# Substitutions in a nanobody designed against a Nostoc linckia protein

The target is a surface-adhesin protein E-like domain-containing protein from Nostoc linckia, possibly represented here by a single domain. Its site combines strands bearing aromatic and aliphatic side chains with largely polar loops.

Target sequence: MSVIAWSFFSFSAWGQRPQENRFLEVANGQNGDRVYVQLDSIKKRNRYGENKVYFSQITLYGQMQLNKSIKSSSSYTADCNNQTLTLHRYATYDASNKLLFNVYYGTPSTPNPPTQKVATDTVGYASWQYVCKQSNEGRR

Starting nanobody: QVQLQESGGGLVQPGGSLRLSCAASGTMSNLIFMGWYRQAPGKERELVASIDLNGKAFYAESVEGRFTISRDNVKNTLYLQMNSLKPEDTAMYYCRDFQFSSWGQGTQVTVSS

The two are predicted to dock like this:
Amino acid sequence: MSVIAWSFFSFSAWGQRPQENRFLEVANGQNGDRVYVQLDSIKKRNRYGENKVYFSQITLYGQMQLNKSIKSSSSYTADCNNQTLTLHRYATYDASNKLLFNVYYGTPSTPNPPTQKVATDTVGYASWQYVCKQSNEGRR
Amino acid sequence: QVQLQESGGGLVQPGGSLRLSCAASGTMSNLIFMGWYRQAPGKERELVASIDLNGKAFYAESVEGRFTISRDNVKNTLYLQMNSLKPEDTAMYYCRDFQFSSWGQGTQVTVSS
Repeated sequence: MSVIAWSFFSFSAWGQRPQENRFLEVANGQNGDRVYVQLDSIKKRNRYGENKVYFSQITLYGQMQLNKSIKSSSSYTADCNNQTLTLHRYATYDASNKLLFNVYYGTPSTPNPPTQKVATDTVGYASWQYVCKQSNEGRR
Repeated sequence: QVQLQESGGGLVQPGGSLRLSCAASGTMSNLIFMGWYRQAPGKERELVASIDLNGKAFYAESVEGRFTISRDNVKNTLYLQMNSLKPEDTAMYYCRDFQFSSWGQGTQVTVSS
């Protein structure tokens, strides 16, 4: 029985994405998720001894979410010294690119942006490593 | 740092009940968009229930009416109450934080007479 079309036909949604030079796949999730860093979103914040990098990430889900989301967009600050990601925005979209869920952190209704230490065997580590490596390569 | 730890799995007879727990640590309490997935032998991992920041719950058709997702913000814990269990519910169950794409290690549920 054909039930989860895009998970079962794993590359049809991904094969439809424009071949832009602006996204780099950095990880695959355990359930077929594909994770991309948006390259033109990467911004270094190296002030006052800090080594931080702001970036945006797209996750294409291996299986449609129960609220019909097929992808998410998120924005983070990577702390390259402390191996953390701080989440500033999270949004999800359906197959027609309609926004289904959106949260901005640092507002009265969601005042504290969540921060995660990223373990080496996680999807978050792949993104963190990539953006922090880019920050360091310009130093020589 | 967010860490997810599932518990509450085990062996149960058909028609029985289990309650799964997922303890979340770190800074993600109160701001969790979370879900439960399961993976049966030889099958792909599937999303069975999710709950968003507004507290709205969503269910796969195969479990609707039998499973209930909930969370306790004081204990920073996500729950899956599973009632009227069937042999086809046998799987490894994983919790997931969608905002960071974090996964737990899983807890086994086996429904067998």

All structures and binding effects described here are computed predictions, not laboratory measurements. Numbering is sequential along each chain rather than following an antibody scheme, and residues belong to the binder unless attributed to the target. Each mutant is compared with its parent, the best design up to that point.

## Phe58Tyr and Gln99Val

With Phe58Tyr and Gln99Val, the modelled interface improves. In CDR2, Tyr58 keeps the packing against target Leu66 and Asn67. In CDR3, Val99 gives up a hydrogen bond to target Tyr105 but retains the backbone bond to target Tyr76 and the contacts with target Leu87 and Tyr90. A compact nonpolar side chain plausibly suits this hydrophobic patch, although neither substitution is tested alone. This mutant becomes the parent.

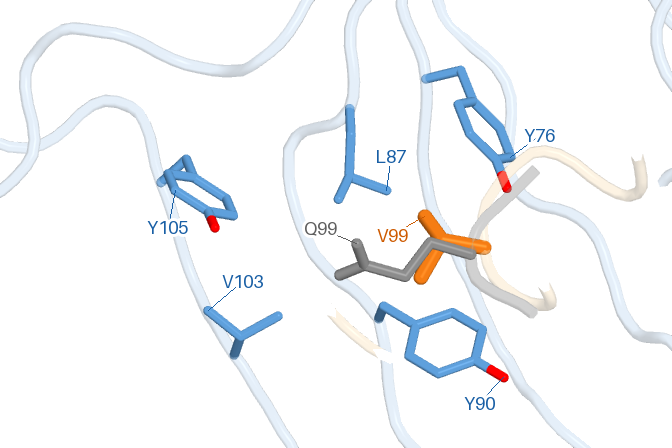
Gln99Val (old side chain gray, new orange) with target Tyr76, Leu87, Tyr90 and Tyr105 (blue). Dashes in these pictures mark polar contacts in a single prediction; the text follows the consensus of the predictions, so the two can differ.

## Asn30Phe and Phe33Met

Asn30Phe and Phe33Met, both in CDR1, leave predicted affinity about the same. Phe30 rests on target Pro114, which asparagine only grazes, and Met33 still meets target Tyr90 and Phe101. However, Phe100 loses contact with target Leu85, Leu87 and Pro114, perhaps offsetting the added packing.

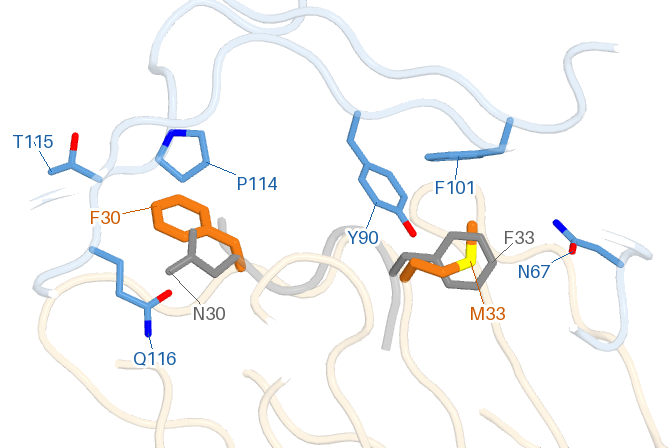
Phe33Met and Asn30Phe with target Tyr90, Phe101 and Pro114.

## Ile32Val, Tyr58Lys and Phe100Ile

The Ile32Val, Tyr58Lys and Phe100Ile mutant is expected to be a much weaker binder. It cannot be placed reliably on the target, so its contacts are unknown. In the parent, Phe100 spans target Tyr76, Leu85, Leu87, Pro114 and Gln116, a surface that isoleucine may be too small to cover.

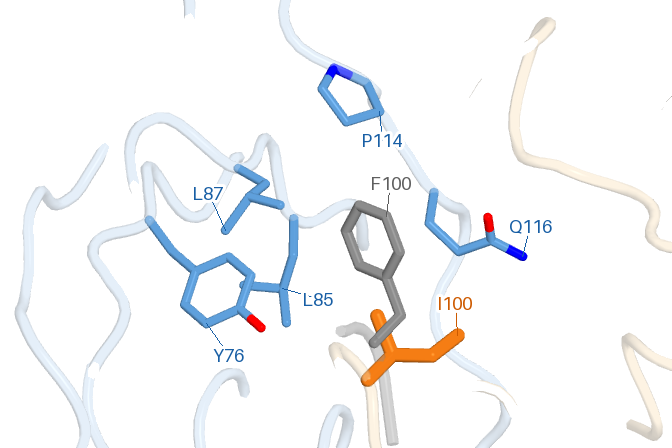
Phe100Ile with target Tyr76, Leu87 and Pro114.

## Tyr58Asn and Val99Tyr

Tyr58Asn with Val99Tyr is expected to reduce affinity sharply. The binding geometry is again uncertain. Tyrosine may be too bulky for valine's place against target Leu87 and Tyr90, while Asn58 offers less nonpolar surface to target Leu66.

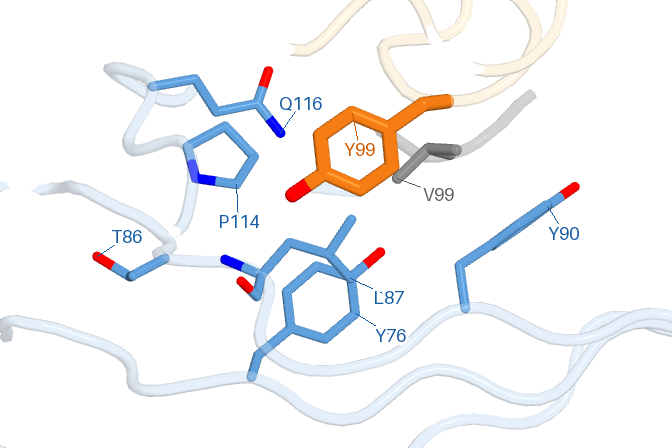
Val99Tyr with target Tyr76, Leu87 and Tyr90.

## Asp52Met and Tyr59Leu

The modelled interaction gets weaker with Asp52Met and Tyr59Leu in CDR2. Local contacts hardly change: residue 52 lies against target Phe101, and residue 59 brushes target Leu66. The cost may be indirect, as Phe33 trades target Phe101 for Gln65 and Thr92, and hydrogen bonds to target Gln30 and Tyr76 disappear.

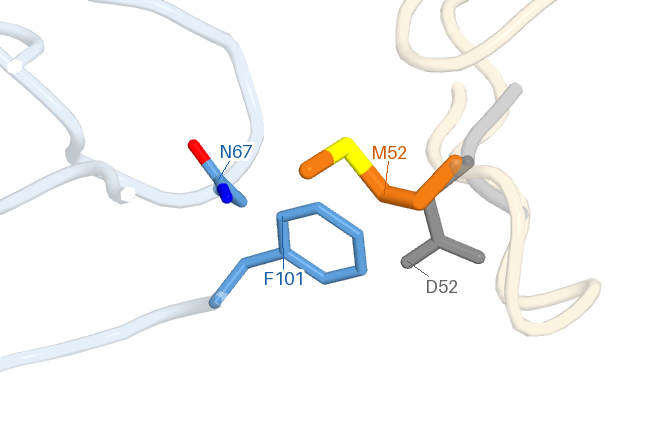
Asp52Met with target Asn67 and Phe101.

## Asn30Ser, Phe98Leu and Phe100Ala

Carrying Asn30Ser, Phe98Leu and Phe100Ala, the nanobody is predicted to bind more weakly. Ala100 reduces the ring's broad packing to a glancing contact with target Gln116, and neighbouring Val99 loses its hold on target Tyr76 and Leu87. The missing ring is a likely cause, though Ser30 and Leu98 also make less contact than their predecessors.

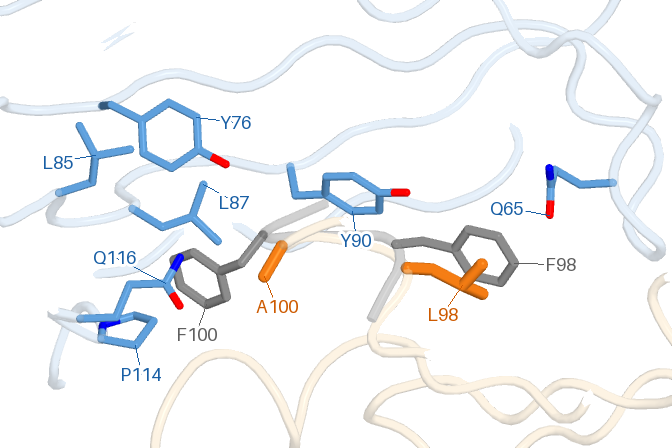
Phe100Ala and Phe98Leu with target Gln65, Tyr76 and Gln116.

## Phe33Thr and Asp52Thr

The modelled interface deteriorates greatly with Phe33Thr and Asp52Thr. Thr52 preserves the contact with target Phe101, but Thr33 scarcely reaches target Tyr90 and Phe101. Given the earlier tolerance of methionine, this aromatic pair seems to need a sizeable nonpolar partner.

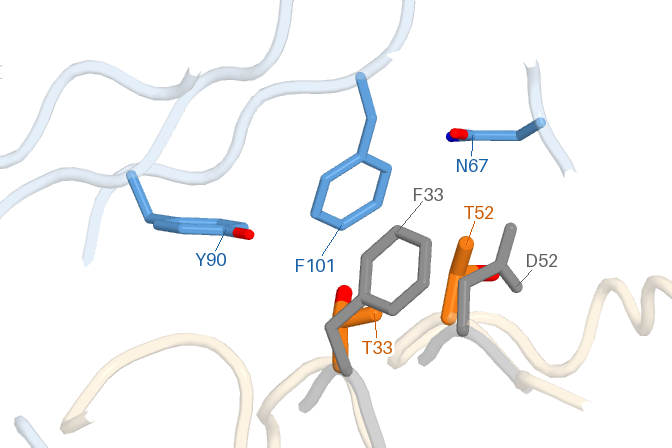
Phe33Thr and Asp52Thr with target Tyr90 and Phe101.

## Ile32Pro and Ser101Asp

Ile32Pro with Ser101Asp is expected to enhance affinity. Whereas Ile32 meets target Phe101 and Tyr105, Pro32 sits among target Leu87, Tyr90, Phe101 and Val103. Nearby, Asn30 gains hydrogen bonds to target Tyr105 and Asn112, and Leu31 reaches target Pro114, suggesting that proline's rigid ring settles CDR1 against the site.

Asp101 has only a faint version of serine's contact with target Val123, and backbone bonds from Arg45 to target Gln63 and from Val99 to target Tyr76 are lost. The contacts point to proline without isolating its effect. Both substitutions pass into the new parent.

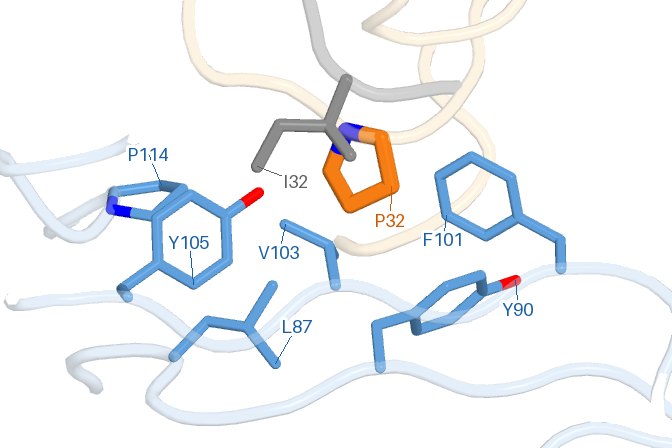
Ile32Pro with target Leu87, Tyr90, Phe101 and Val103.

## Asn30Ser, Tyr58Gly and Ser102Met

Together, Asn30Ser, Tyr58Gly and Ser102Met weaken the modelled interaction. Ser30 keeps its backbone bond to target Tyr105 but lacks asparagine's bond to the backbone of target Asn112. Gly58 has no side chain to cover target Leu66 and Asn67. New packing of Met102 on target Gln116 comes as Val2 loses that same partner.

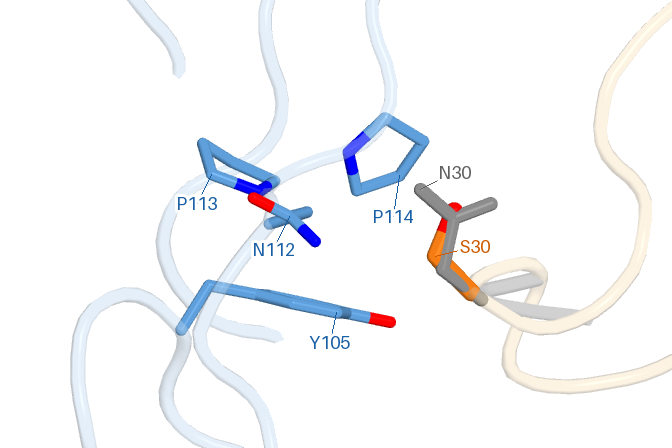
Asn30Ser with target Tyr105, Asn112 and Pro114.

## Pro32Ile and Val99Ala

The Pro32Ile and Val99Ala mutant is expected to be a weaker binder. Ile32 returns to target Phe101 and Tyr105, while Asn30 loses its bond to target Asn112 and Leu31 leaves target Pro114, consistent with proline organizing the loop. Ala99 regains the backbone bond to target Tyr76 but falls short of target Leu87.

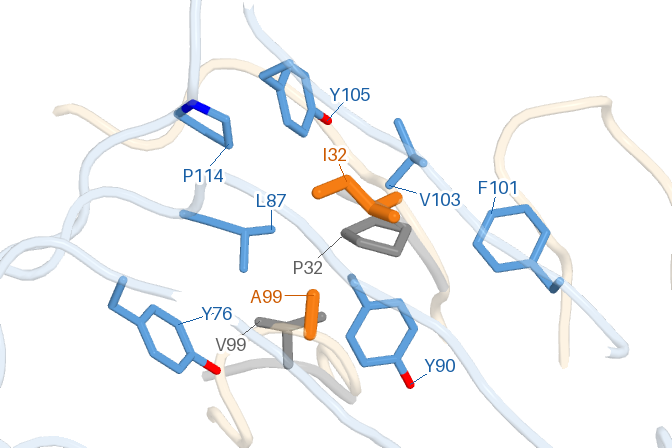
Pro32Ile and Val99Ala with target Leu87, Tyr90 and Phe101.

## Tyr58Val and Phe98Leu

Predicted binding is essentially unchanged by Tyr58Val and Phe98Leu. Val58 holds target Leu66 but not Asn67, and Leu98 only skims target Gln65, where phenylalanine packs. Neither ring appears indispensable.

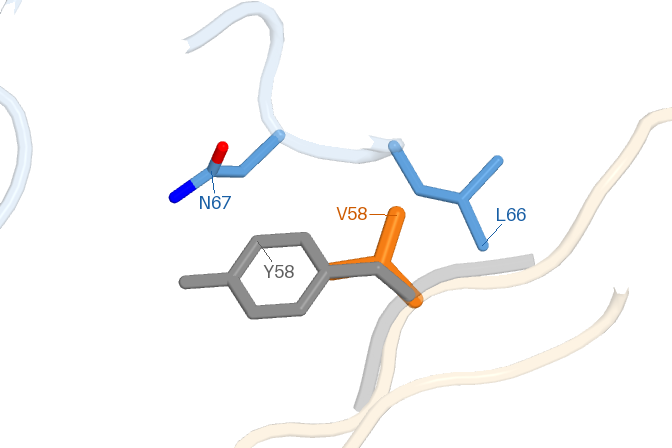
Tyr58Val with target Leu66 and Asn67.

## Asp52Ser and Phe98Leu

With Asp52Ser and Phe98Leu, the modelled interface deteriorates. Leu98 loosens from target Gln65 as it does in the preceding mutant, so suspicion falls on Ser52. Yet serine, like aspartate, lies against target Phe101, and the contacts offer no clear explanation.

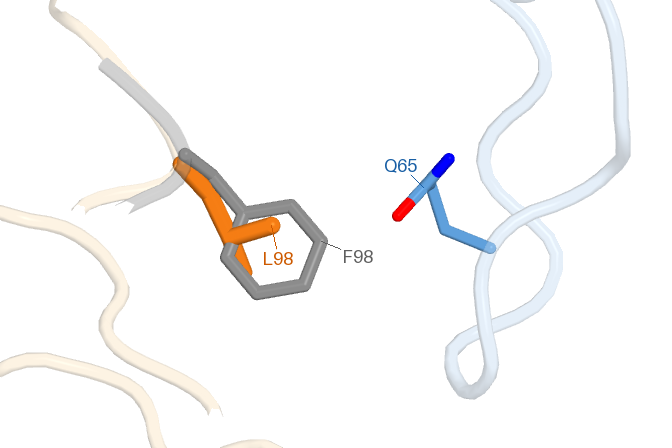
Phe98Leu with target Gln65.

## Leu31Phe and Phe98Asp

Leu31Phe and Phe98Asp have little net effect on expected affinity. The larger Phe31 extends from target Pro114 to Gln116, while Asp98 nearly lets go of target Gln65. The effects may cancel, or both may be small.

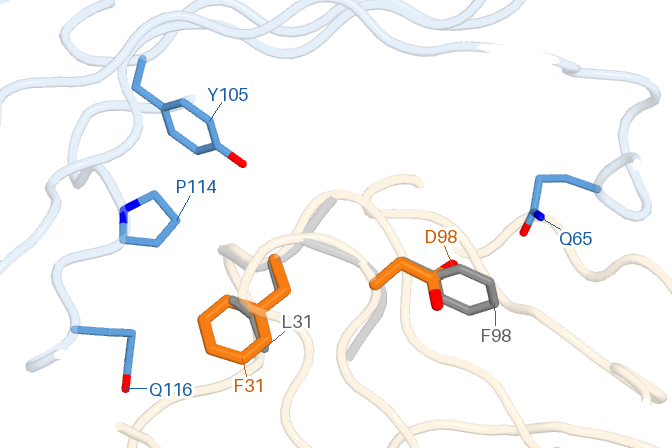
Leu31Phe and Phe98Asp with target Gln65, Pro114 and Gln116.

## Phe33Ile, Tyr58Thr and Asp97Tyr

Combining Phe33Ile, Tyr58Thr and Asp97Tyr is expected to reduce affinity. Ile33 retains target Tyr90 and Phe101, but Thr58 loses target Asn67, and Tyr97 finds no stable partner. Pro32 and Phe100 also separate from target Val103 and Pro114, respectively, so several small losses may add up.

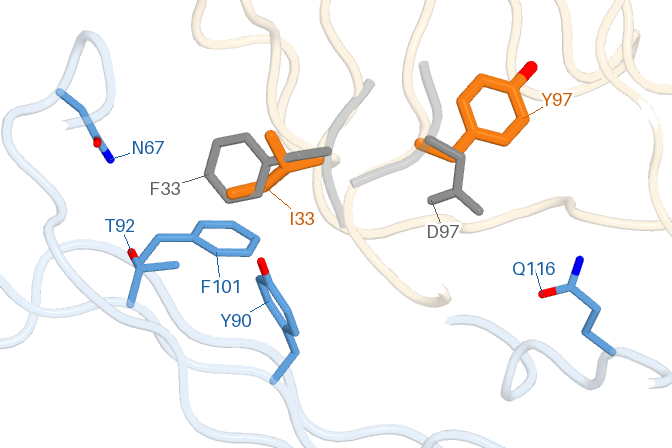
Phe33Ile and Asp97Tyr with target Tyr90, Phe101 and Gln116.

## Asn54Asp and Tyr58Glu

The Asn54Asp and Tyr58Glu mutant is predicted to bind far more weakly. Glu58 still meets target Leu66 and Asn67, Asp54 loses a marginal contact with target Phe101, and Pro32 leaves target Val103. These changes hardly explain so large a decline, which may reflect the cost of placing two more negative charges near nonpolar surface.

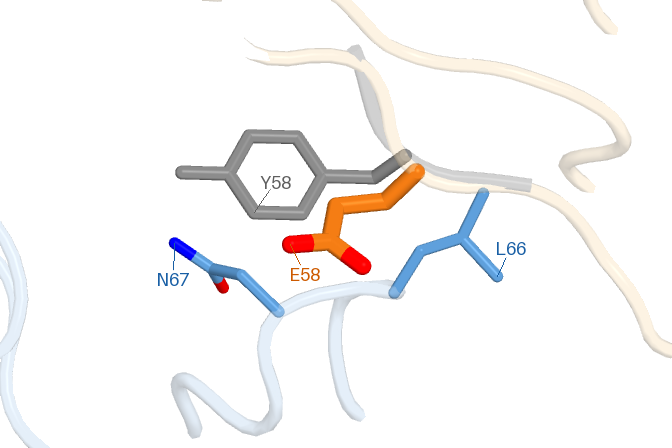
Tyr58Glu with target Leu66 and Asn67.

## Met28Ile, Leu53Ile and Phe98Thr

The modelled interaction gets stronger with Met28Ile, Leu53Ile and Phe98Thr. Ile53 packs against target Phe101 and Tyr105, which leucine merely brushes, perhaps because its branching fits these rings better. Residue 28 has no lasting contact in either form. Thr98 eases away from target Gln65, while Arg45 recovers its backbone bond to target Gln63. Their contributions cannot be separated, and all three substitutions are carried forward.

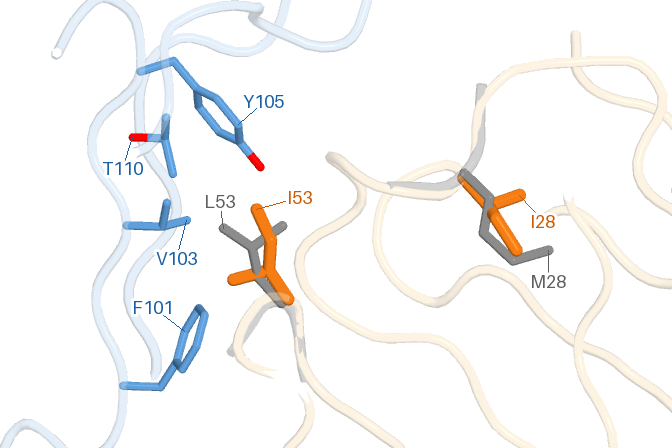
Leu53Ile and Met28Ile with target Phe101, Val103 and Tyr105.

## Asn54Pro and Thr98Ile

With Asn54Pro and Thr98Ile, the mutant is predicted to bind about as tightly as its parent. Both positions remain peripheral, Pro54 beside target Phe101 and Ile98 beside target Gln65, which may explain the tolerance.

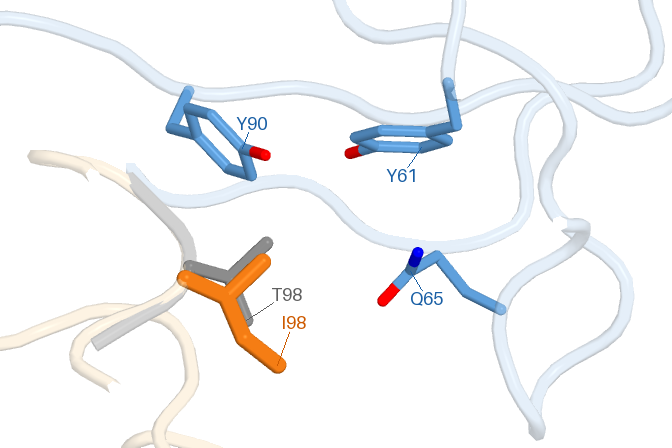
Thr98Ile with target Tyr61, Gln65 and Tyr90.

## Tyr58Lys, Asp97Ser and Phe100Arg

Tyr58Lys, Asp97Ser and Phe100Arg are expected to reduce affinity severely. No dependable arrangement of the complex emerges. Charged chains replace the rings that cover target Leu66 and Asn67 at position 58 and target Tyr76, Pro114 and Gln116 at position 100, probably a poor match for these uncharged patches.

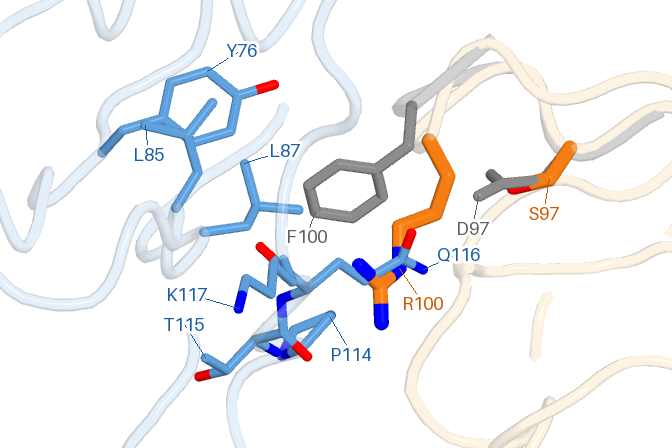
Phe100Arg and Asp97Ser, laid onto the parent's pose, with target Tyr76, Pro114 and Gln116.

## The resulting design and what the target favors

The best design combines Met28Ile, Ile32Pro, Leu53Ile, Phe58Tyr, Phe98Thr, Gln99Val and Ser101Asp. Its interface is modelled with confidence, and it is predicted to bind far more tightly than the starting nanobody.

Final sequence: QVQLQESGGGLVQPGGSLRLSCAASGTISNLPFMGWYRQAPGKERELVASIDINGKAYYAESVEGRFTISRDNVKNTLYLQMNSLKPEDTAMYYCRDTVFDSWGQGTQVTVSS

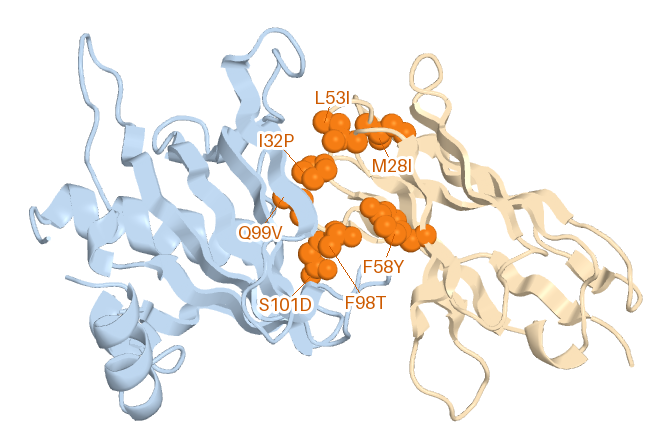
The final complex, with the target pale blue, the binder pale orange and side chains that differ from the start as orange spheres.

The predictions favor close nonpolar packing over the target's aromatic strands. Pro32, Phe33, Ile53 and Val99 together cover target Leu87, Tyr90, Phe101, Val103 and Tyr105, while Phe100 covers target Tyr76, Pro114 and Gln116. The apparent preferences are proline at 32, a large hydrophobic residue at 33, branched aliphatic residues at 53 and 99, and an aromatic ring at 100. Position 58 accepts tyrosine or valine against target Leu66, and position 98 tolerates varied chemistry.

Around this core, the favored designs keep Asp52, the hydrogen bonds of Asn30 and the salt bridge from Arg96 to target Asp33. Asp101 bonds to the backbone of target Gln30 but lies near the like-charged target Asp33, so its value is uncertain.

Because the substitutions come in groups, these preferences remain inferences. Within that limit, the predictions argue against shrinking or charging residue 100, a small polar residue at 33, alanine or tyrosine at 99, and glycine, small polar or charged residues at 58.